# Nanobody changes against a bacterial CPCC domain

Target, a cysteine-rich CPCC domain-containing protein from bacteria: MTTPADCPDYPCRVCGYDLEEPPWGPDDASPSYLICDCCGAEAGLDDLDRAAATHYRDKWLADGASWFDPRARPPDWDVQAQLACVPPGFRAL

Starting binder, a nanobody of 115 residues: QVQLVESGGGLVQAGGSLRLSCAASGFTSEIKGMYWYRQAPGKEREWVAAIYVPIGLIEYADSVKGRFTISRDNAKNTVYLQMNSLKPEDTAVYYCYVISDDEYWGQGTQVTVSA

The two are predicted to dock like this:
């Protein structure tokens, strides 16, 4: 079980996965076009705002939360715990 | 042809309850996601609740957690939204939204909560 205190420094705006580098640069304003290994969302295309990120996330979860790179998936992966790490401005509030 | 038909809306006093239904018909592909959205006058359409079928996950907007419950009846291809402790802020047109082979929207049902 994870809490917000266990969240990565560079979470994917869609799924909360640790991207290990800032998807929108150090100023959060310059898209990297990094593709998330978990949900497959591209920074600068699929995650422009809350509505875009929510739409992509809805489809990704409805399709079974499949990993874009299955080799990156940890053995005891918890999608609900990871989703808790989505930045607050990109959650479907 | 695919159809989503919402029902159960109406006028209710604050603190009251309503149950919305969305009957889904004409789907030839597996339903993967079932959702409720709402739109108040002059505002953008807002996500309310979701069922993500393949992973068995149910999620709610913070504004409705503890008050609203989404559920489904697989035998009838129907999704429900039980709305309790209603507030005037819940006044909106409520839309059923379904993901299968494509994305589908219902026509909406009006919910009005009077003070």
């Amino acid at each position: 079980m994870t809490t917000p205190a266990d969240c990565p420094d560079y979470p994917c705006r869609v799924c909360g996965y640790d991207l290990e580098e800032p998807p929108w640069g150090p100023d959060d304003a310059s898209p990297s076009y990094l593709i998330c290994d978990c949900c497959g969302a591209e920074a600068g295309l699929d995650d422009l705002d809350r509505a875009a990120a929510t739409h992509y996330r809805d489809k990704w979860l409805a399709d079974g939360a499949s990993w874009f790179d299955p080799r990156a998936r940890p053995p005891d992966w918890d999608v609900q715990a990871q989703l808790a790490c989505v930045p607050p401005g990109f959650r479907a509030l | 042809q695919v159809q989503l038909v919402e029902s159960g809306g109406g006028l209710v006093q604050a603190g009251g309850s309503l149950r919305l239904s969305c009957a889904a018909s004409g789907f030839t592909s597996e339903i993967k996601g079932m959702y409720w959205y709402r739109q108040a006058p002059g505002k953008e359409r807002e996500w309310v609740a979701a069922i993500y079928v393949p992973i068995g996950l149910i999620e709610y907007a913070d504004s409705v957690k503890g008050r609203f419950t989404i559920s489904r009846d697989n035998a009838k291809n129907t999704v429900y939204l039980q709305m309790n402790s209603l507030k005037p802020e819940d006044t909106a047109v409520y839309y059923c939204y379904v993901i299968s082979d494509d994305e589908y929207w219902g026509q909406g049902t009006q919910v009005t909560v009077s003070a």

Numbering runs straight along each chain, not by an antibody scheme. The poses, and every rise, fall or tie reported below, are calculated estimates; none has been measured.

## What does the starting site look like?

The target offers helical residues D58, L61, A62, D63 and Q80, plus loop residues G64, A65 and A92. It is a small-residue surface with acidic spots at D58 and D63.

From the binder's CDR1, K32 pairs with D63 and lies against A62, while Y35 hydrogen-bonds to D58. In CDR2, Y52 hydrogen-bonds to D58 and rests on L61, P54 touches A62 and G64, I55 covers L61, G64 and A65, and L57 meets Q80. In CDR3, I99 sits over D58, K59 and A62, and E103 reaches H55 and K59. Framework residues Y37 and W47 contact D58, and T54 and A92, respectively.

Each round changes the best design so far, called the reference. A change is carried forward only if it beats that reference.

## I55Y

What if the CDR2 isoleucine at 55 becomes tyrosine, larger, aromatic and carrying a hydroxyl?

Result: I55Y is predicted to be strongly deleterious, and the starting design stays the reference. I55 covers the target's L61, G64 and A65; with Y55 the model finds no reliable pose, so there are no new contacts to read. The likely problem is bulk, against a patch of small residues.

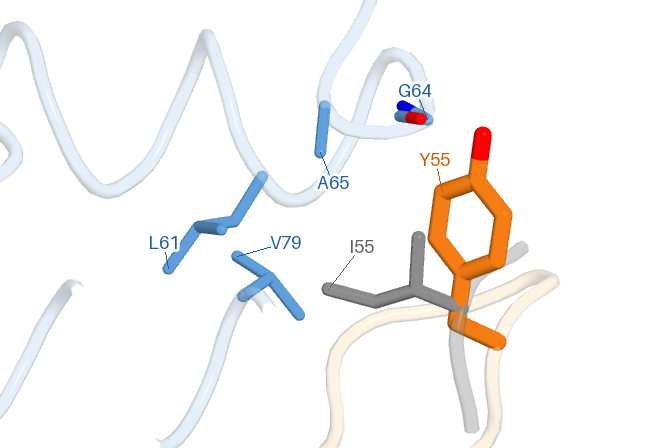
Close-up of I55Y laid onto the earlier design's pose, near target residues L61, G64, A65 and V79, with the old side chain gray, the new one orange and the target blue. Only one of the repeated predictions is pictured each time, with dashes for its possible hydrogen bonds; only those that persist from model to model count as bonds in the text.

## P54I

What if the neighboring CDR2 proline, P54, becomes isoleucine, a larger and more flexible hydrophobic residue?

Result: P54I is superior by the score and becomes the reference. P54 touches the target's A62 and G64; I54 keeps G64 and meets D63 instead of A62. A plausible reason is that isoleucine offers more greasy surface here.

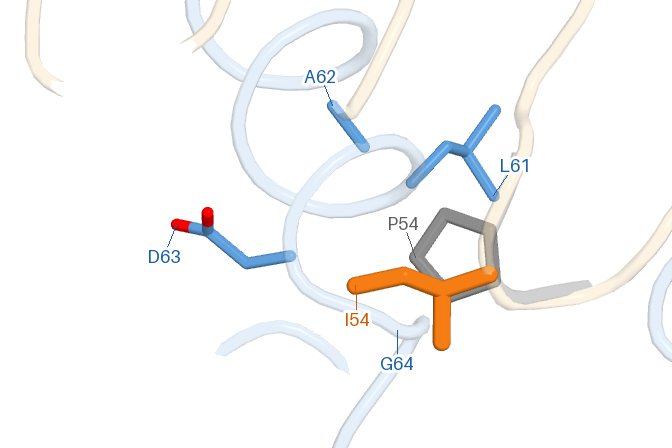
Close-up of P54I near target residues L61, A62, D63 and G64.

## K32Y

What if the CDR1 lysine at 32 becomes tyrosine, trading a positive charge for an aromatic ring?

Result: a predicted loss, so the P54I design remains the reference. K32 forms a salt bridge with the target's D63 and rests on A62. No dependable pose emerges for Y32, but tyrosine cannot replace that charge pairing, which probably contributes to the decline.

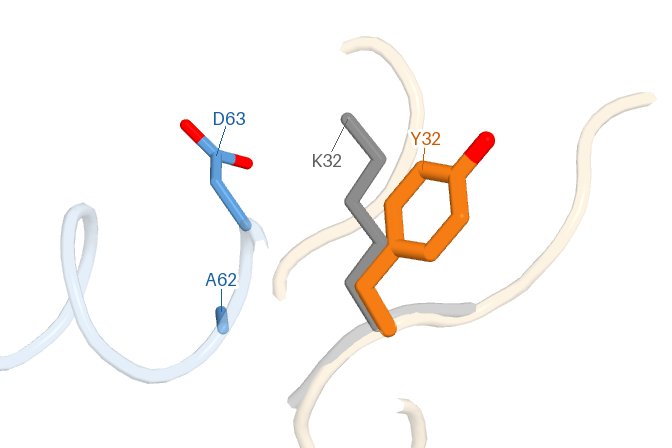
Close-up of K32Y near target residues A62 and D63.

## Y52L

What if the CDR2 tyrosine at 52 becomes leucine, which is hydrophobic but has no ring or hydroxyl?

Result: Y52L falls far behind in the prediction and is not kept. Y52 hydrogen-bonds to the target's D58 and lies against D58 and L61. The L52 version yields no trustworthy pose. Leucine's side chain cannot make the hydrogen bond, a likely part of the cost.

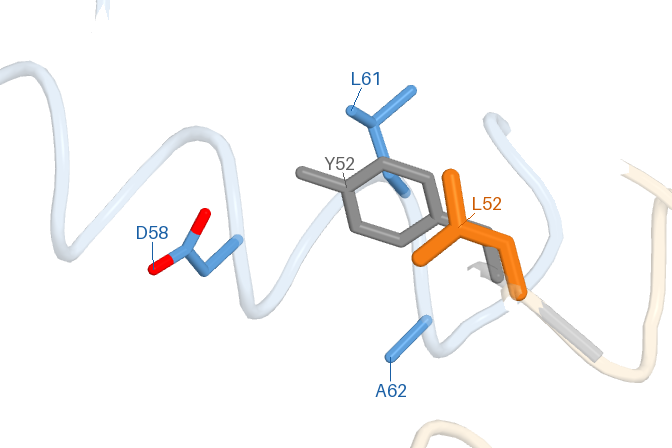
Close-up of Y52L near target residues D58, L61 and A62.

## I55V

What if I55 is trimmed to valine, the same kind of side chain but one carbon shorter?

Result: I55V is predicted to be neutral, and the reference does not change. V55 still covers the target's G64 and A65 but loses L61. Elsewhere, the binder's D62 gains a backbone hydrogen bond with the target's A92, while K32 loses A62 and both Y35 and Y37 lose hydrogen bonds involving D58. The small trim seems tolerable, though the contact list alone would not predict a tie.

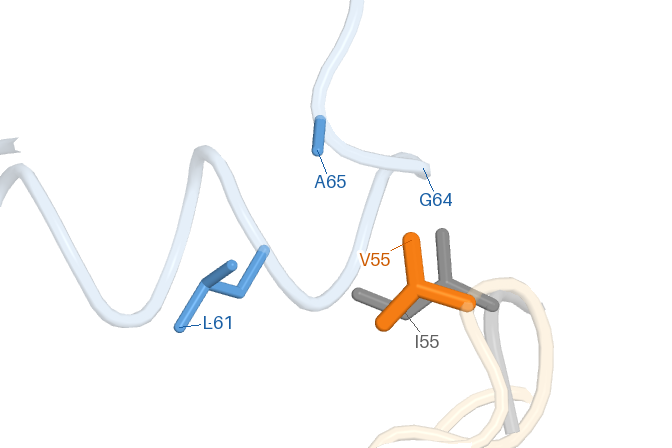
Close-up of I55V near target residues L61, G64 and A65.

## Y52G

What if Y52 loses its side chain altogether and becomes glycine?

Result: Y52G is expected to reduce affinity greatly, and the reference stands. The old tyrosine supplies a hydrogen bond to the target's D58 and contact with D58 and L61. G52 has no side chain to supply either, and the model reaches no dependable pose.

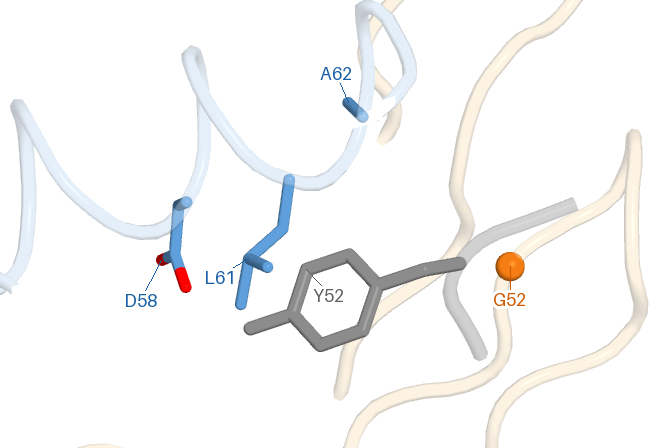
Close-up of Y52G laid onto the earlier design's pose, near target residues D58, L61 and A62.

## G33P

What if the CDR1 glycine at 33 becomes proline, replacing the most flexible residue with the most rigid?

Result: G33P is inferior by the score, and by a wide margin, so it is dropped. G33 only grazes the target's A62, so little direct contact is at stake, and P33 gives no reliable pose. The harm may come from proline restricting the loop's backbone, although the contacts cannot confirm this.

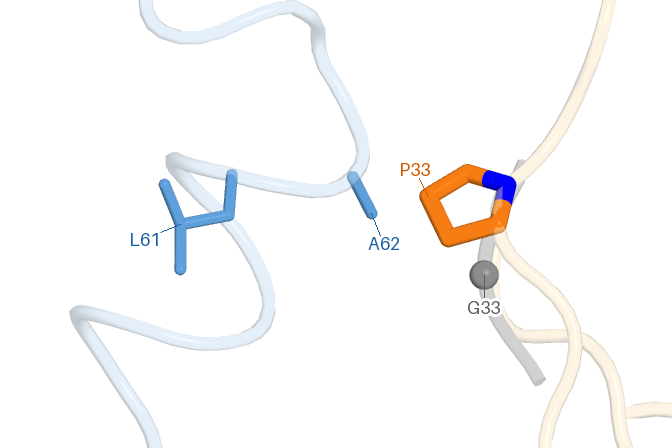
Close-up of G33P near target residues L61 and A62.

## I55F

What if I55 becomes phenylalanine, an aromatic ring without tyrosine's hydroxyl?

Result: a large predicted loss, and the reference is unchanged. I55's contacts with the target's L61, G64 and A65 have no readable replacement, because F55 produces no convincing pose. As with tyrosine, size is the likely difficulty; here no hydroxyl is involved.

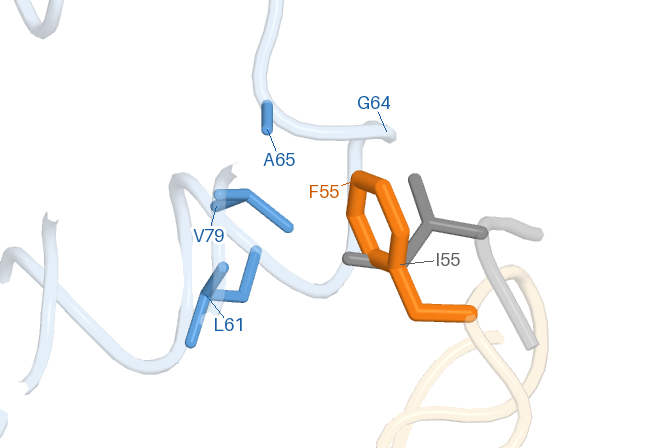
Close-up of I55F near target residues L61, G64, A65 and V79.

## L57Y

What if the CDR2 leucine at 57 becomes tyrosine, bulkier and partly polar?

Result: L57Y is predicted to be severely deleterious and goes no further. L57 makes a modest contact with the target's Q80. No trustworthy pose appears for Y57, so the contacts do not show why the penalty is so large; extra bulk is one possibility.

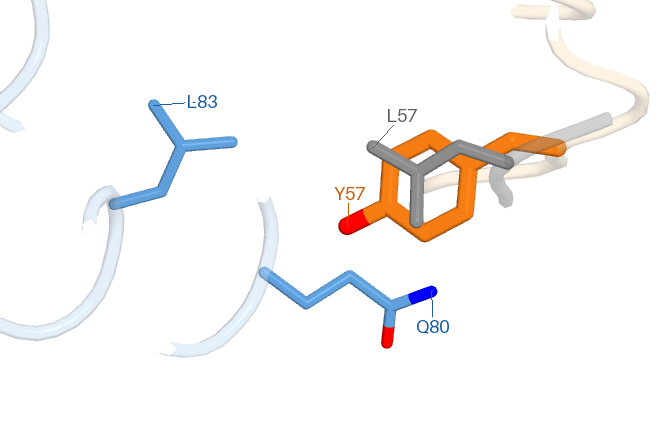
Close-up of L57Y near target residues Q80 and L83.

## I55W

What if I55 becomes tryptophan, the largest of the natural side chains?

Result: I55W comes out far behind, leaving the reference in place. I55 fits over the target's L61, G64 and A65, whereas W55 has no dependable modelled placement. This suits the idea that a large ring is too much for the patch.

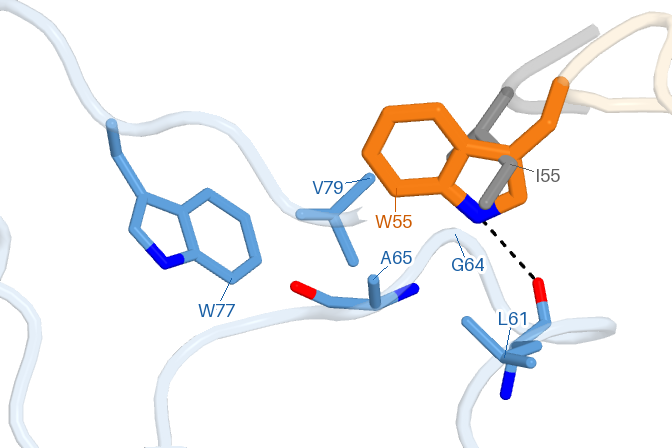
Close-up of I55W near target residues L61, G64, A65, W77 and V79.

## Y97V

What if the CDR3 tyrosine at 97 becomes valine, smaller and without a hydroxyl?

Result: Y97V is predicted to be beneficial, and the reference now carries P54I/Y97V. Y97 has only marginal contact with the target's H55 and D58, and V97 has no lasting contact at all. Around it, Y35 now hydrogen-bonds to D58's side chain instead of its backbone, L57 reaches L61, and the binder's D62 gains a backbone hydrogen bond with A92. K32's contact with A62 and Y37's hydrogen bond to D58 disappear. These mixed shifts do not clearly explain the gain.

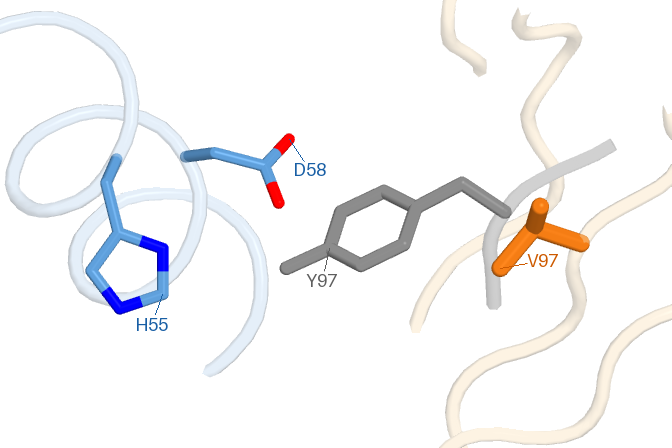
Close-up of Y97V near target residues H55 and D58.

## I54T

What if I54, introduced by P54I, becomes threonine, similar in shape but polar?

Result: I54T is expected to reduce affinity, so I54 stays. I54 rests on the target's D63 and G64. T54 instead hydrogen-bonds to the backbone of L61, A62 and G64, and the binder's K65 no longer sits near the like-charged R91. Those apparent benefits do not rescue the score, perhaps because threonine gives up hydrophobic surface.

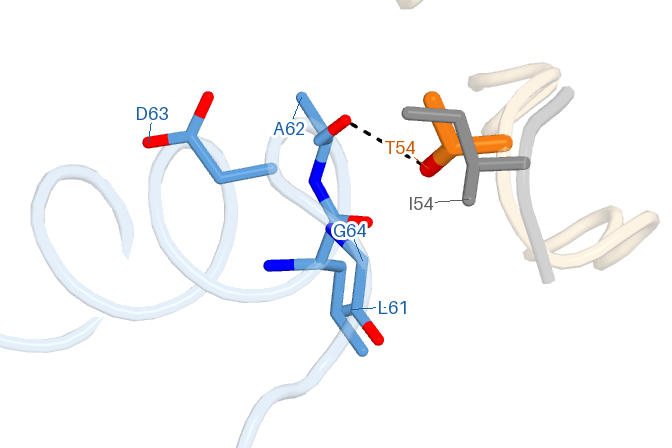
Close-up of I54T near target residues L61, A62, D63 and G64.

## Y52D

What if Y52 becomes aspartate, small and negatively charged?

Result: Y52D is inferior by the score, by a large margin, and is rejected. In this reference, Y52 hydrogen-bonds to the target's D58 and touches D58, L61 and A62. D52 leaves no reliable pose. Placing a negative charge near acidic D58 is probably unfavorable.

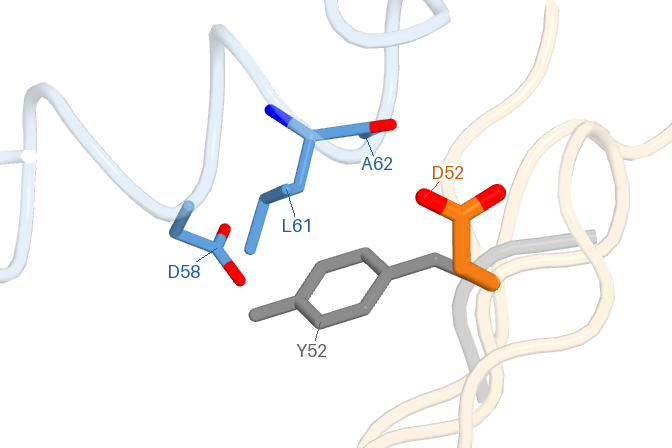
Close-up of Y52D laid onto the earlier design's pose, near target residues D58, L61 and A62.

## I55V on the P54I/Y97V reference

What if the shorter valine is placed at 55 again, now that Y97V is present?

Result: once more the prediction shows no meaningful difference, and I55 is retained. V55 keeps the target's G64 and A65 and loses L61, as before. Losing that one contact appears affordable in both backgrounds.

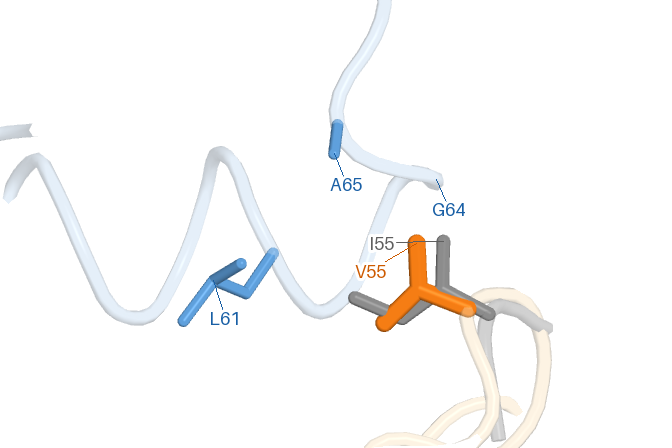
Close-up of I55V near target residues L61, G64 and A65.

## Y35K

What if the CDR1 tyrosine at 35 becomes lysine, exchanging a ring for a long, positively charged chain?

Result: Y35K brings a large predicted gain, and the reference becomes P54I/Y97V/Y35K. Y35 hydrogen-bonds to the target's D58 and lies against it; K35 forms a salt bridge with D58. Pairing opposite charges is the likeliest reason. Nearby, K32 regains A62, W47 gains a backbone hydrogen bond with L93, and I55 exchanges L61 for V79. The binder's A61 and D62 lose their contacts with A92.

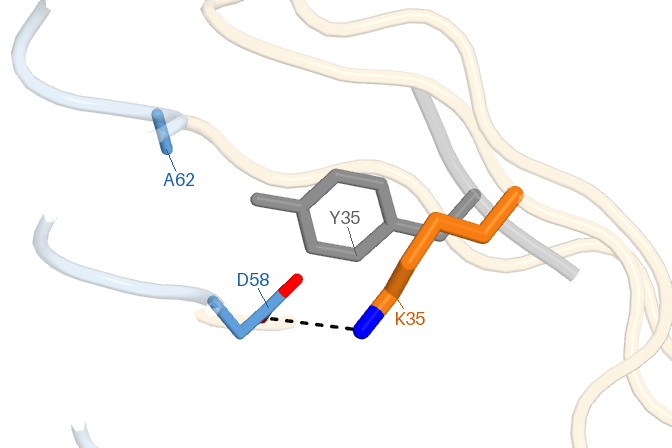
Close-up of Y35K near target residues D58 and A62.

## Y52L on the P54I/Y97V/Y35K reference

What if leucine is tried at 52 again, with K35 now in place?

Result: Y52L is again predicted to be strongly deleterious, and Y52 remains. This time a pose can be read: L52 keeps the target's L61 but loses the hydrogen bond to D58 and the contacts with D58 and A62. L57 also loses L61, and the binder's D62 loses its salt bridge with R91. Hydrophobic contact alone seems a poor substitute for tyrosine.

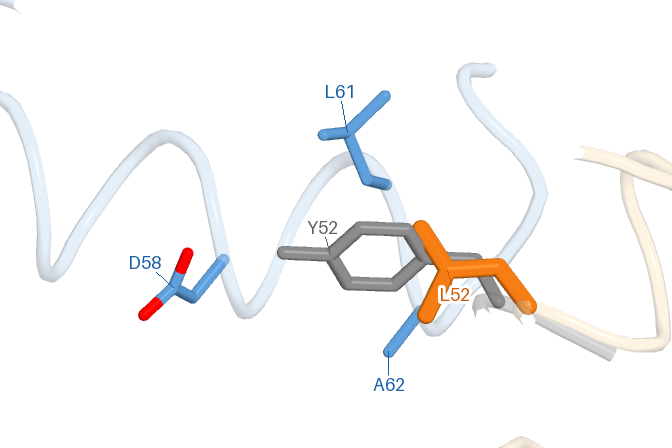
Close-up of Y52L near target residues D58, L61 and A62.

## G33A

What if G33 becomes alanine, adding just one methyl group?

Result: G33A is predicted to be neutral, so the reference holds. G33 has no stable target contact; A33 just grazes A62. Y52 loses its packing against D58 and I99 loses A62, but E103 no longer sits near the like-charged D58. These effects may offset one another.

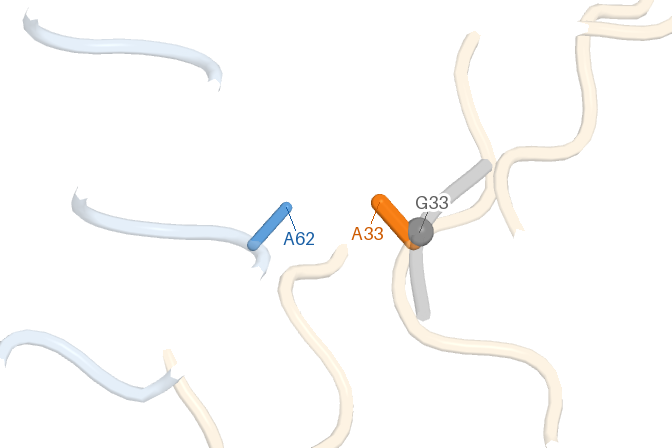
Close-up of G33A near target residue A62.

## K35W

What if K35 becomes tryptophan, large, aromatic and uncharged?

Result: K35W is expected to reduce affinity sharply, and K35 is kept. The salt bridge with the target's D58 gives way to simple packing against it. Y52's packing on D58, I55's on V79 and I99's on A62 also vanish. Loss of the positive charge is a likely cause.

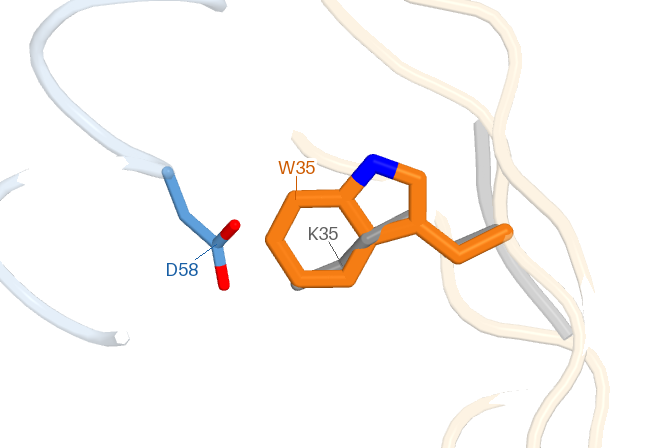
Close-up of K35W near target residue D58.

## K35R

What if K35 becomes arginine, which keeps the positive charge on a bulkier end group?

Result: K35R comes out behind in the prediction, though less severely than K35W, and is not adopted. R35 still forms a salt bridge with the target's D58, so charge alone cannot explain the drop. Contacts from I55 to V79 and I99 to A62 are lost, as is E59's hydrogen bond to Q80. Arginine's extra bulk may disturb the fit.

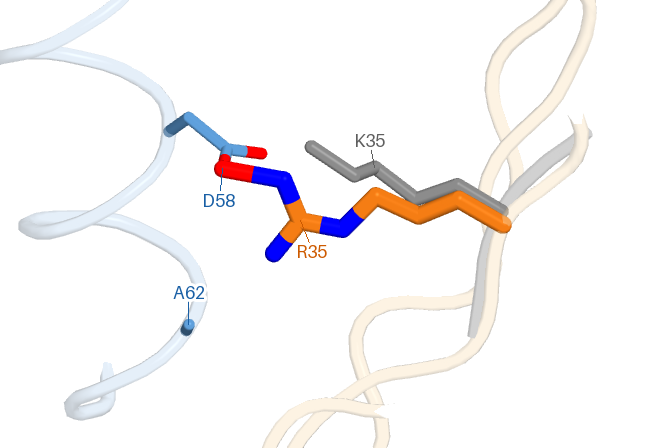
Close-up of K35R near target residues D58 and A62.

## Which design leads at the end?

The overall best is the starting nanobody with Y35K/P54I/Y97V, predicted to be far better than the start.

Final binder: QVQLVESGGGLVQAGGSLRLSCAASGFTSEIKGMKWYRQAPGKEREWVAAIYVIIGLIEYADSVKGRFTISRDNAKNTVYLQMNSLKPEDTAVYYCVVISDDEYWGQGTQVTVSA

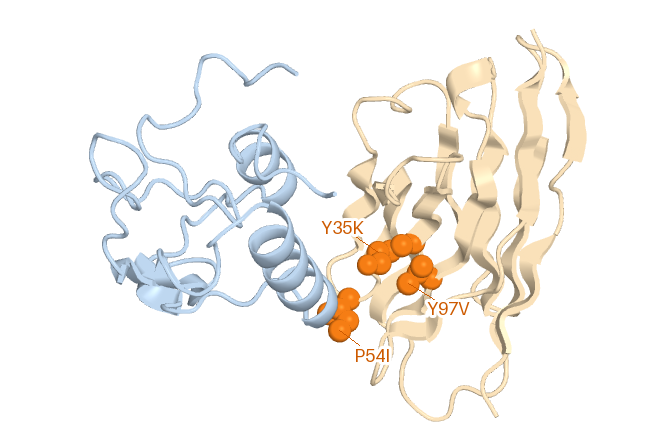
The whole final complex, with the target pale blue, the binder pale orange and the side chains that differ from the start shown as orange spheres.

## What does this target want from a binder?

The predictions favor positive charge in CDR1 facing the target's acidic spots. Lysine at 35 pairs with D58 and outperforms tyrosine, tryptophan and arginine, so length and bulk seem to matter as well as charge. Lysine at 32 pairs with D63, and tyrosine there does worse.

Position 52 favors tyrosine, which combines a hydrogen bond to D58 with contact along L61 and A62. Leucine, glycine and aspartate all fall far short.

Position 55 favors a compact, branched hydrophobic residue. Isoleucine and valine score alike over G64 and A65, while phenylalanine, tyrosine and tryptophan are best avoided. At 54, isoleucine is preferred to both proline and threonine, even though threonine gains hydrogen bonds. Leucine at 57 is preferred to tyrosine.

Position 33 tolerates glycine or alanine but not proline. Valine at 97 is favored over tyrosine, for reasons the contacts leave open. One possible weakness remains untested: the binder's E103 sits near D58, where two negative charges may repel.